The target is UPF0250 protein GNH96_02860 from Methylococcus, or possibly one domain of it: MSLDELLDFPCEFPIKVFGSAEGGFAASVEAAVRLAAPELEEVSVTVRASGGGRFVAVTVTITASSQAQIEAIYGRIGTLPGVLMVL

The starting binder is a nanobody of 122 residues: EVQLQASGGGFVQPGGSLRLSCAASGAISPDDPRGWFRQAPGKEREFVSAINSGLFEQHYYADSVKGRFTISRDNSKNTVYLQMNSLRAEDTATYYCAWIEVDDDDDFYFYWGQGTQVTVSS

The site runs across the target's strands, where nonpolar Phe13, Phe18, Phe55, Leu84, Met85, Val86 and Leu87 accompany positively charged Lys16 and Arg48. It also takes in a loop at Gly51 and Gly52, and helical residues including Leu3, Ile70, Glu71 and Tyr74.

Every structure and binding effect here is inferred by computation, and none has been measured. Residues are numbered sequentially along each chain, without an antibody numbering scheme. Each round makes one or more swaps in the working design, the best binder so far, and is compared with it. At the outset, the calculation cannot place the nanobody reliably on the target.

What does p.Leu55Pro, in the binder's CDR2 loop, do? It is predicted to be neutral and is not kept. Proline restricts the backbone, and its ring is modelled against the target's Leu3 and Tyr74, but these contacts bring no overall advantage over the starting design.

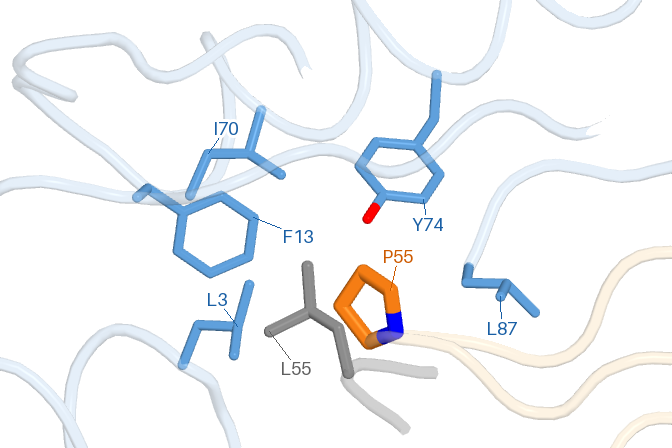
The swap p.Leu55Pro near target Leu3, Phe13, Ile70, Tyr74 and Leu87, with the old side chain gray, the new one orange and target residues blue. In every panel, a dashed line is a polar contact in that particular model; the text counts only contacts that most of the models share.

How does p.Asp105Tyr, in CDR3, fare? It scores about level with the starting design, which stays. An aromatic ring replaces a negative charge, but the binder's placement remains uncertain, leaving no dependable contacts to interpret.

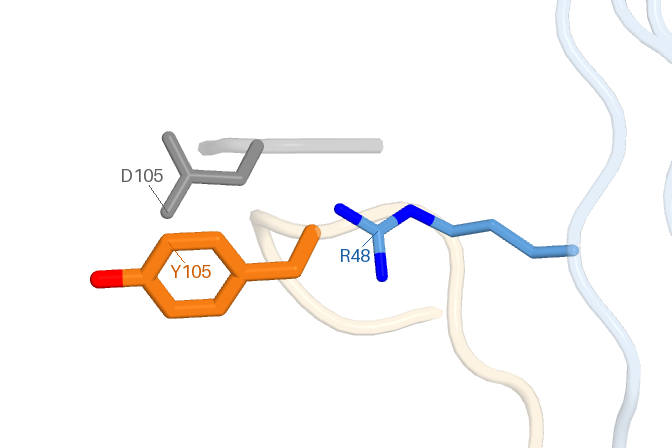
The swap p.Asp105Tyr, shown with target Arg48.

What about p.Pro33Val/p.Leu55Tyr/p.Phe110Ala, a swap in each CDR? The calculation disfavors the set. It frees the backbone in CDR1, adds a ring in CDR2 and removes one in CDR3. With neither version docked convincingly, contacts cannot explain the decline.

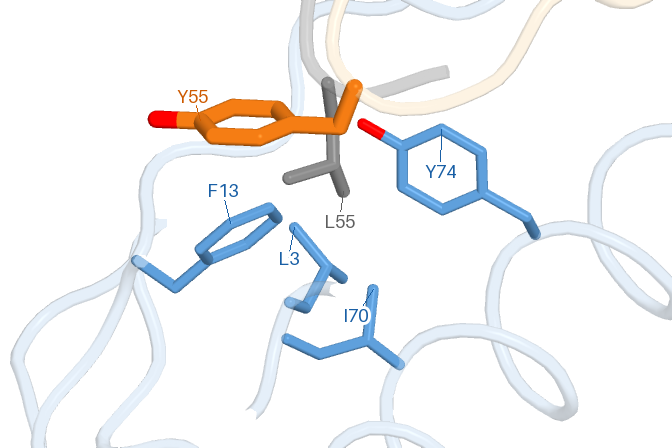
The swap p.Leu55Tyr near target Leu3, Phe13, Ile70 and Tyr74.

Does p.Asp105Gly change the picture? Predicted affinity holds steady, and the swap is dropped. The binder still has no settled position. Neither a large side chain nor the lack of one at this CDR3 position has made a difference.

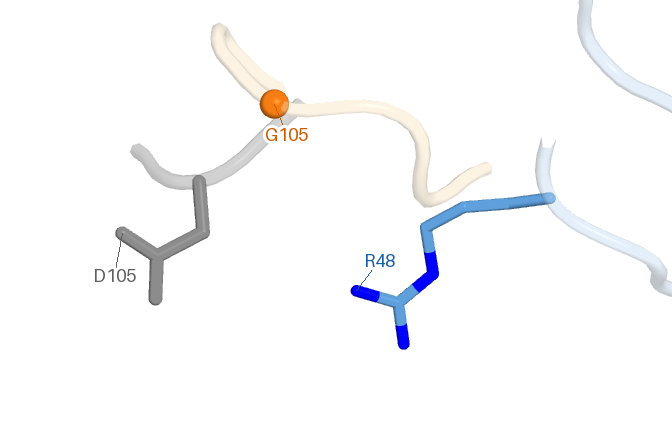
The swap p.Asp105Gly, shown with target Arg48.

What happens with p.Phe108Met, further along CDR3? Predicted affinity rises sharply, and this becomes the working design. The binder now has a well-defined placement, with Met108 nestled among the target's Phe18, Phe55, Leu84 and Met85 and its backbone hydrogen-bonded to target Ser50. Methionine is nonpolar like phenylalanine, but slimmer and more flexible, so it may fit this patch where a rigid ring could not.

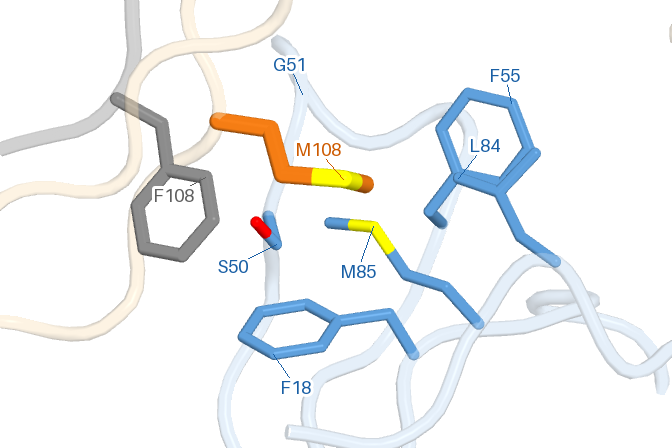
The swap p.Phe108Met near target Phe18, Ser50, Gly51, Phe55, Leu84 and Met85, with the old binder laid onto the new pose.

How does the binder respond to p.Asn52Arg/p.Ile100Ser? It is predicted to bind far worse, and both swaps are discarded. In CDR2, Asn52 had hydrogen-bonded to the backbone of target Val86, while in CDR3, Ile100 had rested on target Met85. The variant can no longer be placed reliably. A long charged side chain beside this nonpolar strand could be responsible, as could the loss of isoleucine's greasy surface.

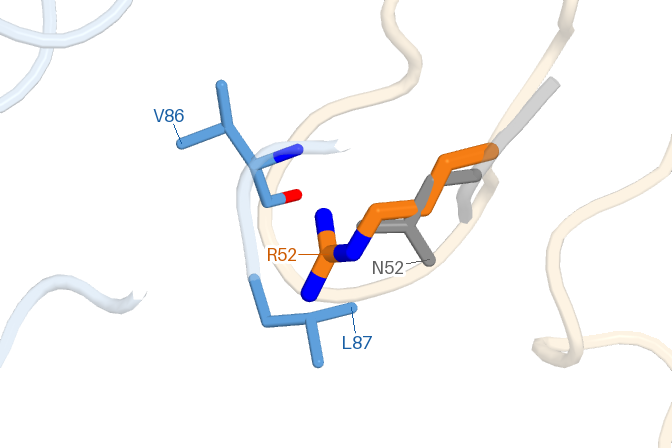
The swap p.Asn52Arg near target Val86 and Leu87.

And p.Asn52Thr/p.Asp107Glu? The calculation favors this pair, and both enter the working design. Binder Thr52 gives up asparagine's hydrogen bond and lies against target Met85 and Leu87, which plausibly suit its methyl group. In CDR3, Asp107 had bonded to the backbone of target Gly51. The longer Glu107 reaches the backbone of Gly52 as well and leans on target Ser50.

Elsewhere, binder Pro33, Phe37 and Asp106 gain contact with target Leu87, Leu84 and Arg48, respectively, while binder Asp105 loses its salt bridge to Arg48. The credit cannot be divided between the swaps.

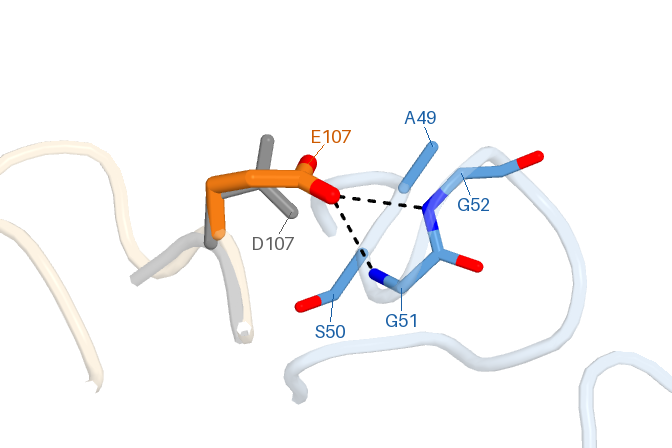
The swap p.Asp107Glu near target Ala49, Ser50, Gly51 and Gly52.

What does p.Leu55Pro do in this new setting? Its predicted effect is again neutral, so leucine stays. Binder Leu55 touches target Leu3 and Phe13. Proline keeps these and adds target Tyr74, and the backbone of binder Asp104 gains a hydrogen bond to target Arg48. Extra contacts do not necessarily raise predicted affinity.

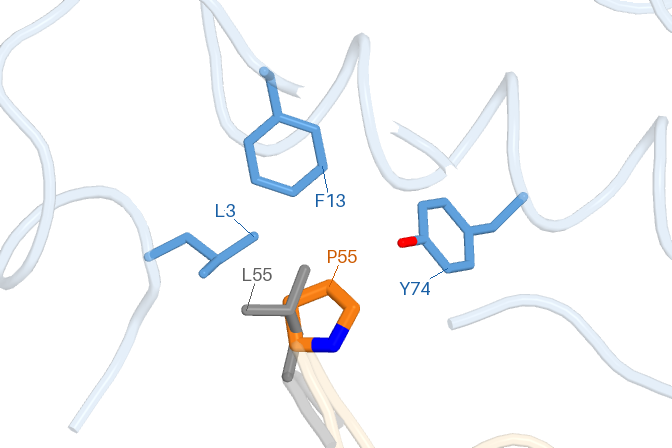
The swap p.Leu55Pro near target Leu3, Phe13 and Tyr74.

What of the neighboring CDR2 swap, p.Gly54Leu? The variant scores on a par with the working design and is set aside. Neither glycine nor leucine makes lasting contact with the target, so the added side chain seems to have little to act on.

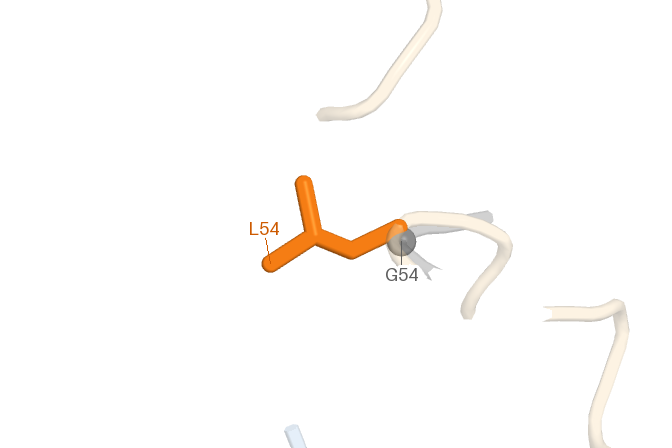
The swap p.Gly54Leu, with no target residue close enough to be drawn.

What comes of combining CDR2 swaps as p.Gly54Leu/p.Leu55Pro/p.Gln58Asn? This version scores above the working design and replaces it. Binder Leu54 now grazes target Val86 and Leu87. Pro55 retains leucine's contacts with target Leu3 and Phe13 and adds Tyr74 and Leu87. The shorter Asn58 only brushes target Tyr74, where glutamine had rested firmly, and binder Phe37 leaves target Leu84.

The first two swaps were each neutral alone, so the gain may come from Asn58 or from the swaps reshaping the loop together.

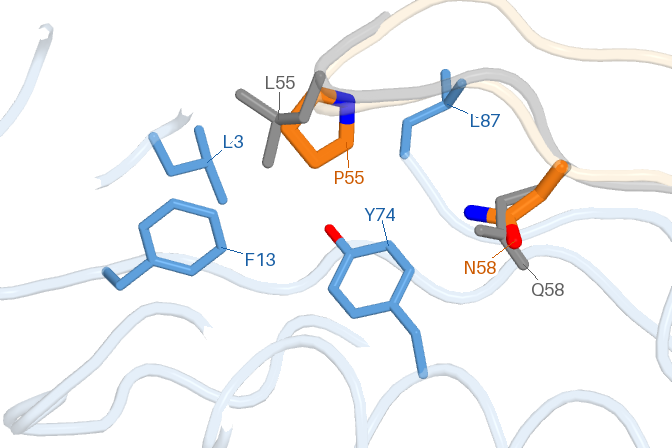
The swaps p.Leu55Pro/p.Gln58Asn near target Leu3, Phe13, Tyr74 and Leu87.

Where does p.Pro55Val/p.Phe56Val/p.Val102Ile lead? Predicted affinity falls steeply, and the set is rejected. In CDR2, Val55 keeps most of proline's partners but loses target Leu87. Phe56 had spread its ring across target Leu3, Ile70, Glu71 and Tyr74, whereas valine finds no lasting partner. In CDR3, Val102 had touched target Phe18 and Leu87, but isoleucine meets target Lys16 instead.

The whole binder shifts. Its framework gains contacts with target Phe55 and Met85, but its Tyr60 leaves target Gly78 and Val83. Although every swap is nonpolar, the shapes apparently no longer match.

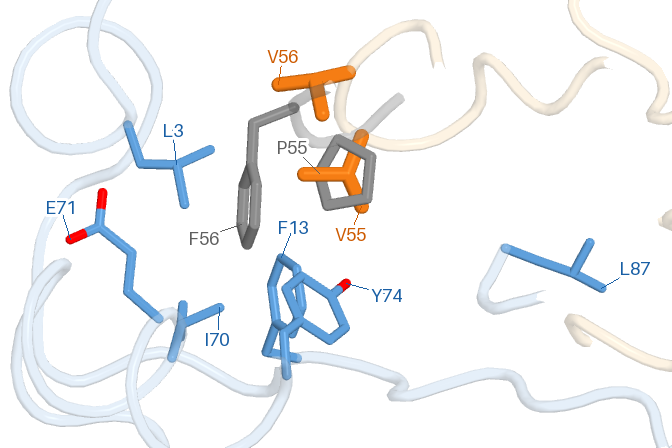
The swaps p.Pro55Val/p.Phe56Val near target Leu3, Phe13, Ile70, Glu71, Tyr74 and Leu87.

How does p.Pro33Ser/p.Asn58Asp compare? It scores far below the working design, which stands. In CDR1, Pro33 had sat against target Met85 and Leu87, while small, polar serine only skims Leu87. Binder Asp58 loses asparagine's light touch on target Tyr74. The binder moves again, pulling its Thr52 off target Met85 and its Tyr60 off target Gly78 and Val83, while making other framework contacts. Losing proline's rigid, nonpolar ring is a plausible cause, though the new charge may also matter.

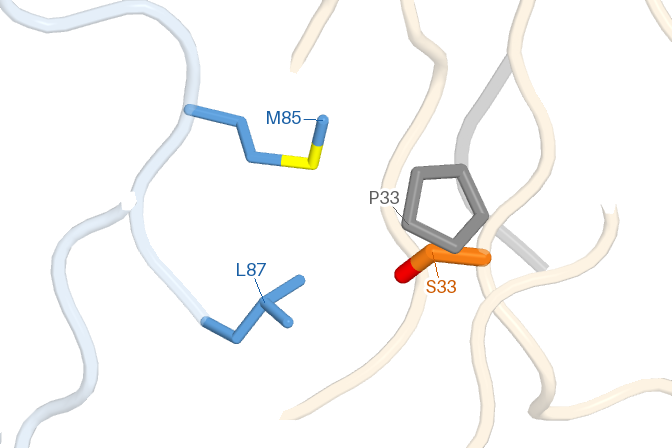
The swap p.Pro33Ser near target Met85 and Leu87.

What is the effect of p.Pro55Lys alone? It is predicted to be deleterious, so proline remains. Lysine still touches target Phe13 and Leu87 and forms hydrogen bonds with target Tyr74 and the backbone of target Pro14. However, it gives up proline's close fit against Leu3 and Tyr74. The new bonds probably fail to repay that loss and the cost of bringing a charge into nonpolar surroundings.

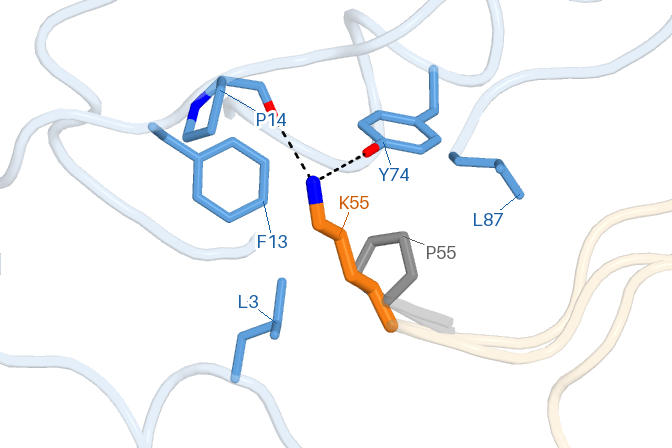
The swap p.Pro55Lys near target Leu3, Phe13, Pro14, Tyr74 and Leu87.

What follows from p.Phe56Ile/p.Phe110Trp? The calculation strongly disfavors the pair, and neither is kept. Binder Ile56 holds on to target Leu3, Glu71 and Tyr74 but misses Ile70. In CDR3, the larger Trp110 meets target Leu84 instead of phenylalanine's partner, target Phe55. Binder Asp106 and Met108 also lose their close contact with target Arg48 and Gly51, respectively. Thinner coverage of the helix and a disturbed CDR3 could both contribute.

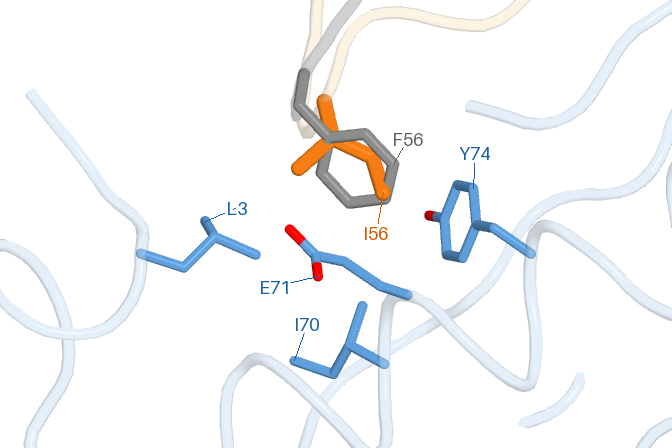
The swap p.Phe56Ile near target Leu3, Ile70, Glu71 and Tyr74.

How do the swaps p.Phe56Asn/p.Asp106Trp/p.Phe110Ile turn out? The variant is predicted to bind much worse and is abandoned. Binder Asp106 had formed salt bridges with target Lys16 and Arg48, touched target Phe18 and Ala57, and bonded through its backbone to target Ser50. Bulky, uncharged tryptophan cannot supply those salt bridges. The binder's rings at 56 and 110 disappear too, and no trustworthy placement survives, so the loss cannot be assigned to one swap.

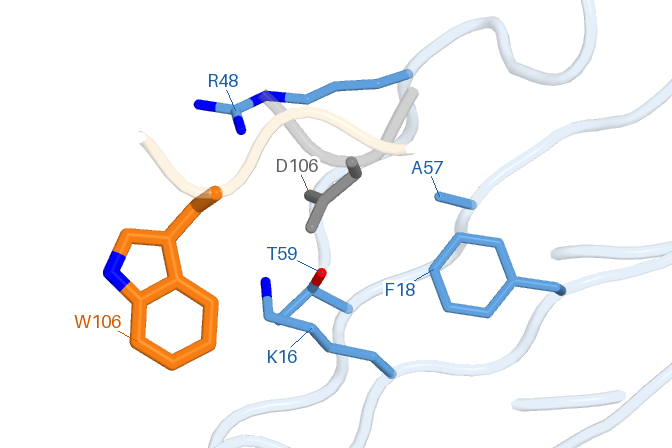
The swap p.Asp106Trp near target Lys16, Phe18, Arg48, Ala57 and Thr59, with the variant laid onto the earlier design's pose.

What about p.Glu107Asp/p.Phe110Leu, both in CDR3? Predicted affinity falls, and the working design is unchanged. The shorter Asp107 keeps the hydrogen bond to target Gly51 but loses Gly52 and Ser50. Leu110 still touches target Phe55, as phenylalanine did. Binder Asp106 eases away from target Arg48 and Ala57, and binder Met108 from target Gly51. This fits the idea that glutamate's reach helps seat the loop, though leucine may share the blame.

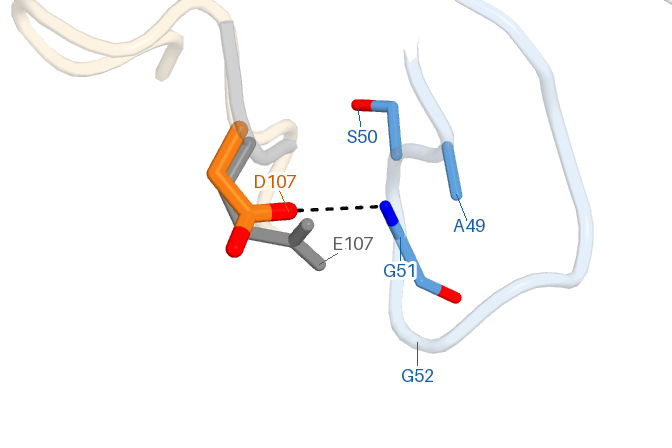
The swap p.Glu107Asp near target Ala49, Ser50, Gly51 and Gly52.

What does the calculation make of p.Phe56Thr/p.Val102Ala? The pair is predicted to be strongly deleterious and is dropped. Of phenylalanine's helical partners, binder Thr56 retains only target Glu71. Binder Ala102 loses target Phe18 and scarcely reaches Leu87. Binder Pro55 also leaves target Leu87, and binder Met108 leaves target Gly51 and Leu84. Both swaps remove nonpolar bulk, which likely loosens the fit.

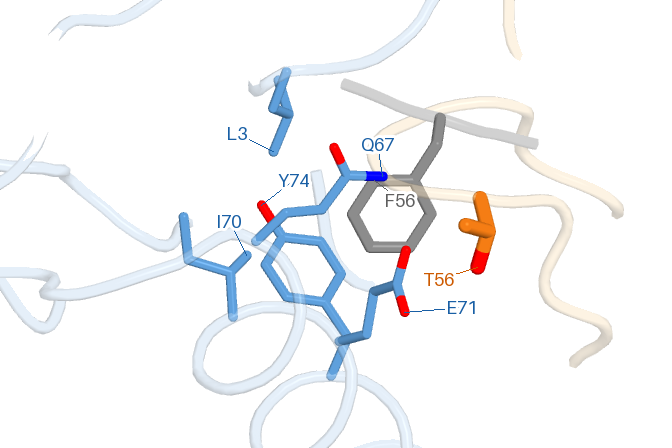
The swap p.Phe56Thr near target Leu3, Gln67, Ile70, Glu71 and Tyr74.

How does p.Asn58Ala/p.Ile100Val/p.Val102Leu fare? It scores far below the working design and is not adopted. Binder Ala58 loses the faint contact with target Tyr74, and the shorter Val100 only grazes target Met85, on which isoleucine had rested. Leu102 keeps valine's partners, target Phe18 and Leu87. Further away, binder Phe56 slips off target Ile70, and binder Asp106 eases off target Arg48 and Ala57. Modest changes in shape may spread across the interface, though these contacts only partly explain so large a drop.

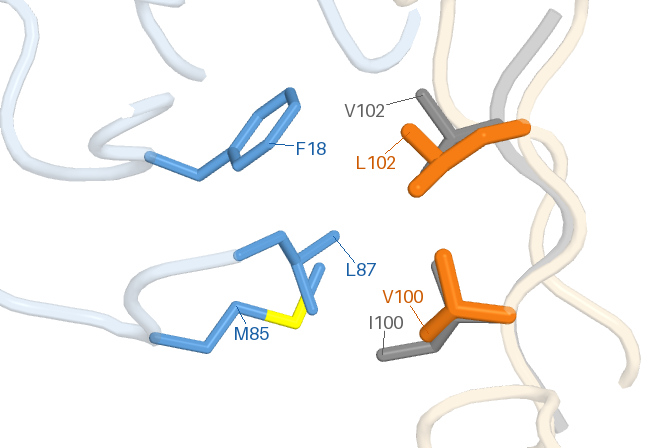
The swaps p.Val102Leu/p.Ile100Val near target Phe18, Met85 and Leu87.

The best design overall comes from round ten and carries p.Asn52Thr/p.Gly54Leu/p.Leu55Pro/p.Gln58Asn/p.Asp107Glu/p.Phe108Met. It is predicted to bind far better than the start, through a confidently modelled interface.

Its sequence is: EVQLQASGGGFVQPGGSLRLSCAASGAISPDDPRGWFRQAPGKEREFVSAITSLPFENHYYADSVKGRFTISRDNSKNTVYLQMNSLRAEDTATYYCAWIEVDDDDEMYFYWGQGTQVTVSS

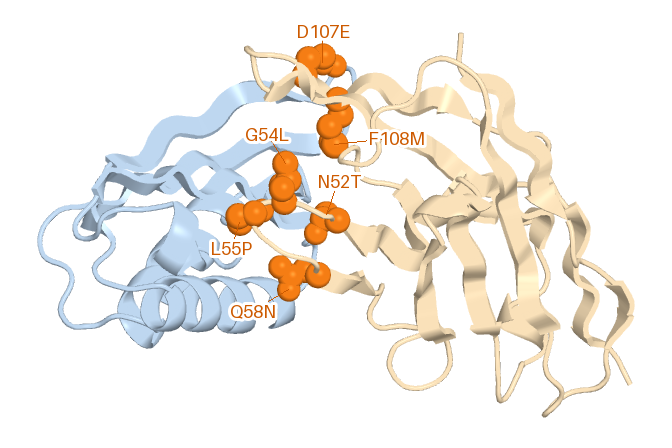
The whole final complex, with the target pale blue, the binder pale orange and the side chains that differ from the start as orange spheres.

For this target, the predictions favor a close nonpolar fit over the strands. The clearest single-swap evidence supports flexible methionine at binder position 108, among target Phe18, Phe55, Leu84 and Met85. Around it, the binder's Pro33, Thr52, Ile100 and Val102 cover target Met85, Leu87 and Phe18 between them, and its Phe110 meets target Phe55. The binder's framework contributes too, with Phe47 on target Leu84 and Tyr60 lying along the same strand, hydrogen-bonded to the backbone of target Val86.

Toward the helices, the predictions favor a nonpolar residue at binder position 55, with proline preferred alongside Leu54 and Asn58, and a phenylalanine ring at 56 spanning target Leu3, Ile70, Glu71 and Tyr74. At the polar edge, they favor acidic side chains on the binder: Asp106 for target Lys16 and Arg48, and Glu107 to reach the backbone of target Gly51 and Gly52.

The calculation disfavors lysine at binder position 55. It also disfavors variants that shrink Phe56, replace Phe110, resize Ile100 or Val102, remove the charge at 106, or put serine at 33 or arginine at 52. Those swaps always came with others, so the predicted cost of each on its own remains uncertain.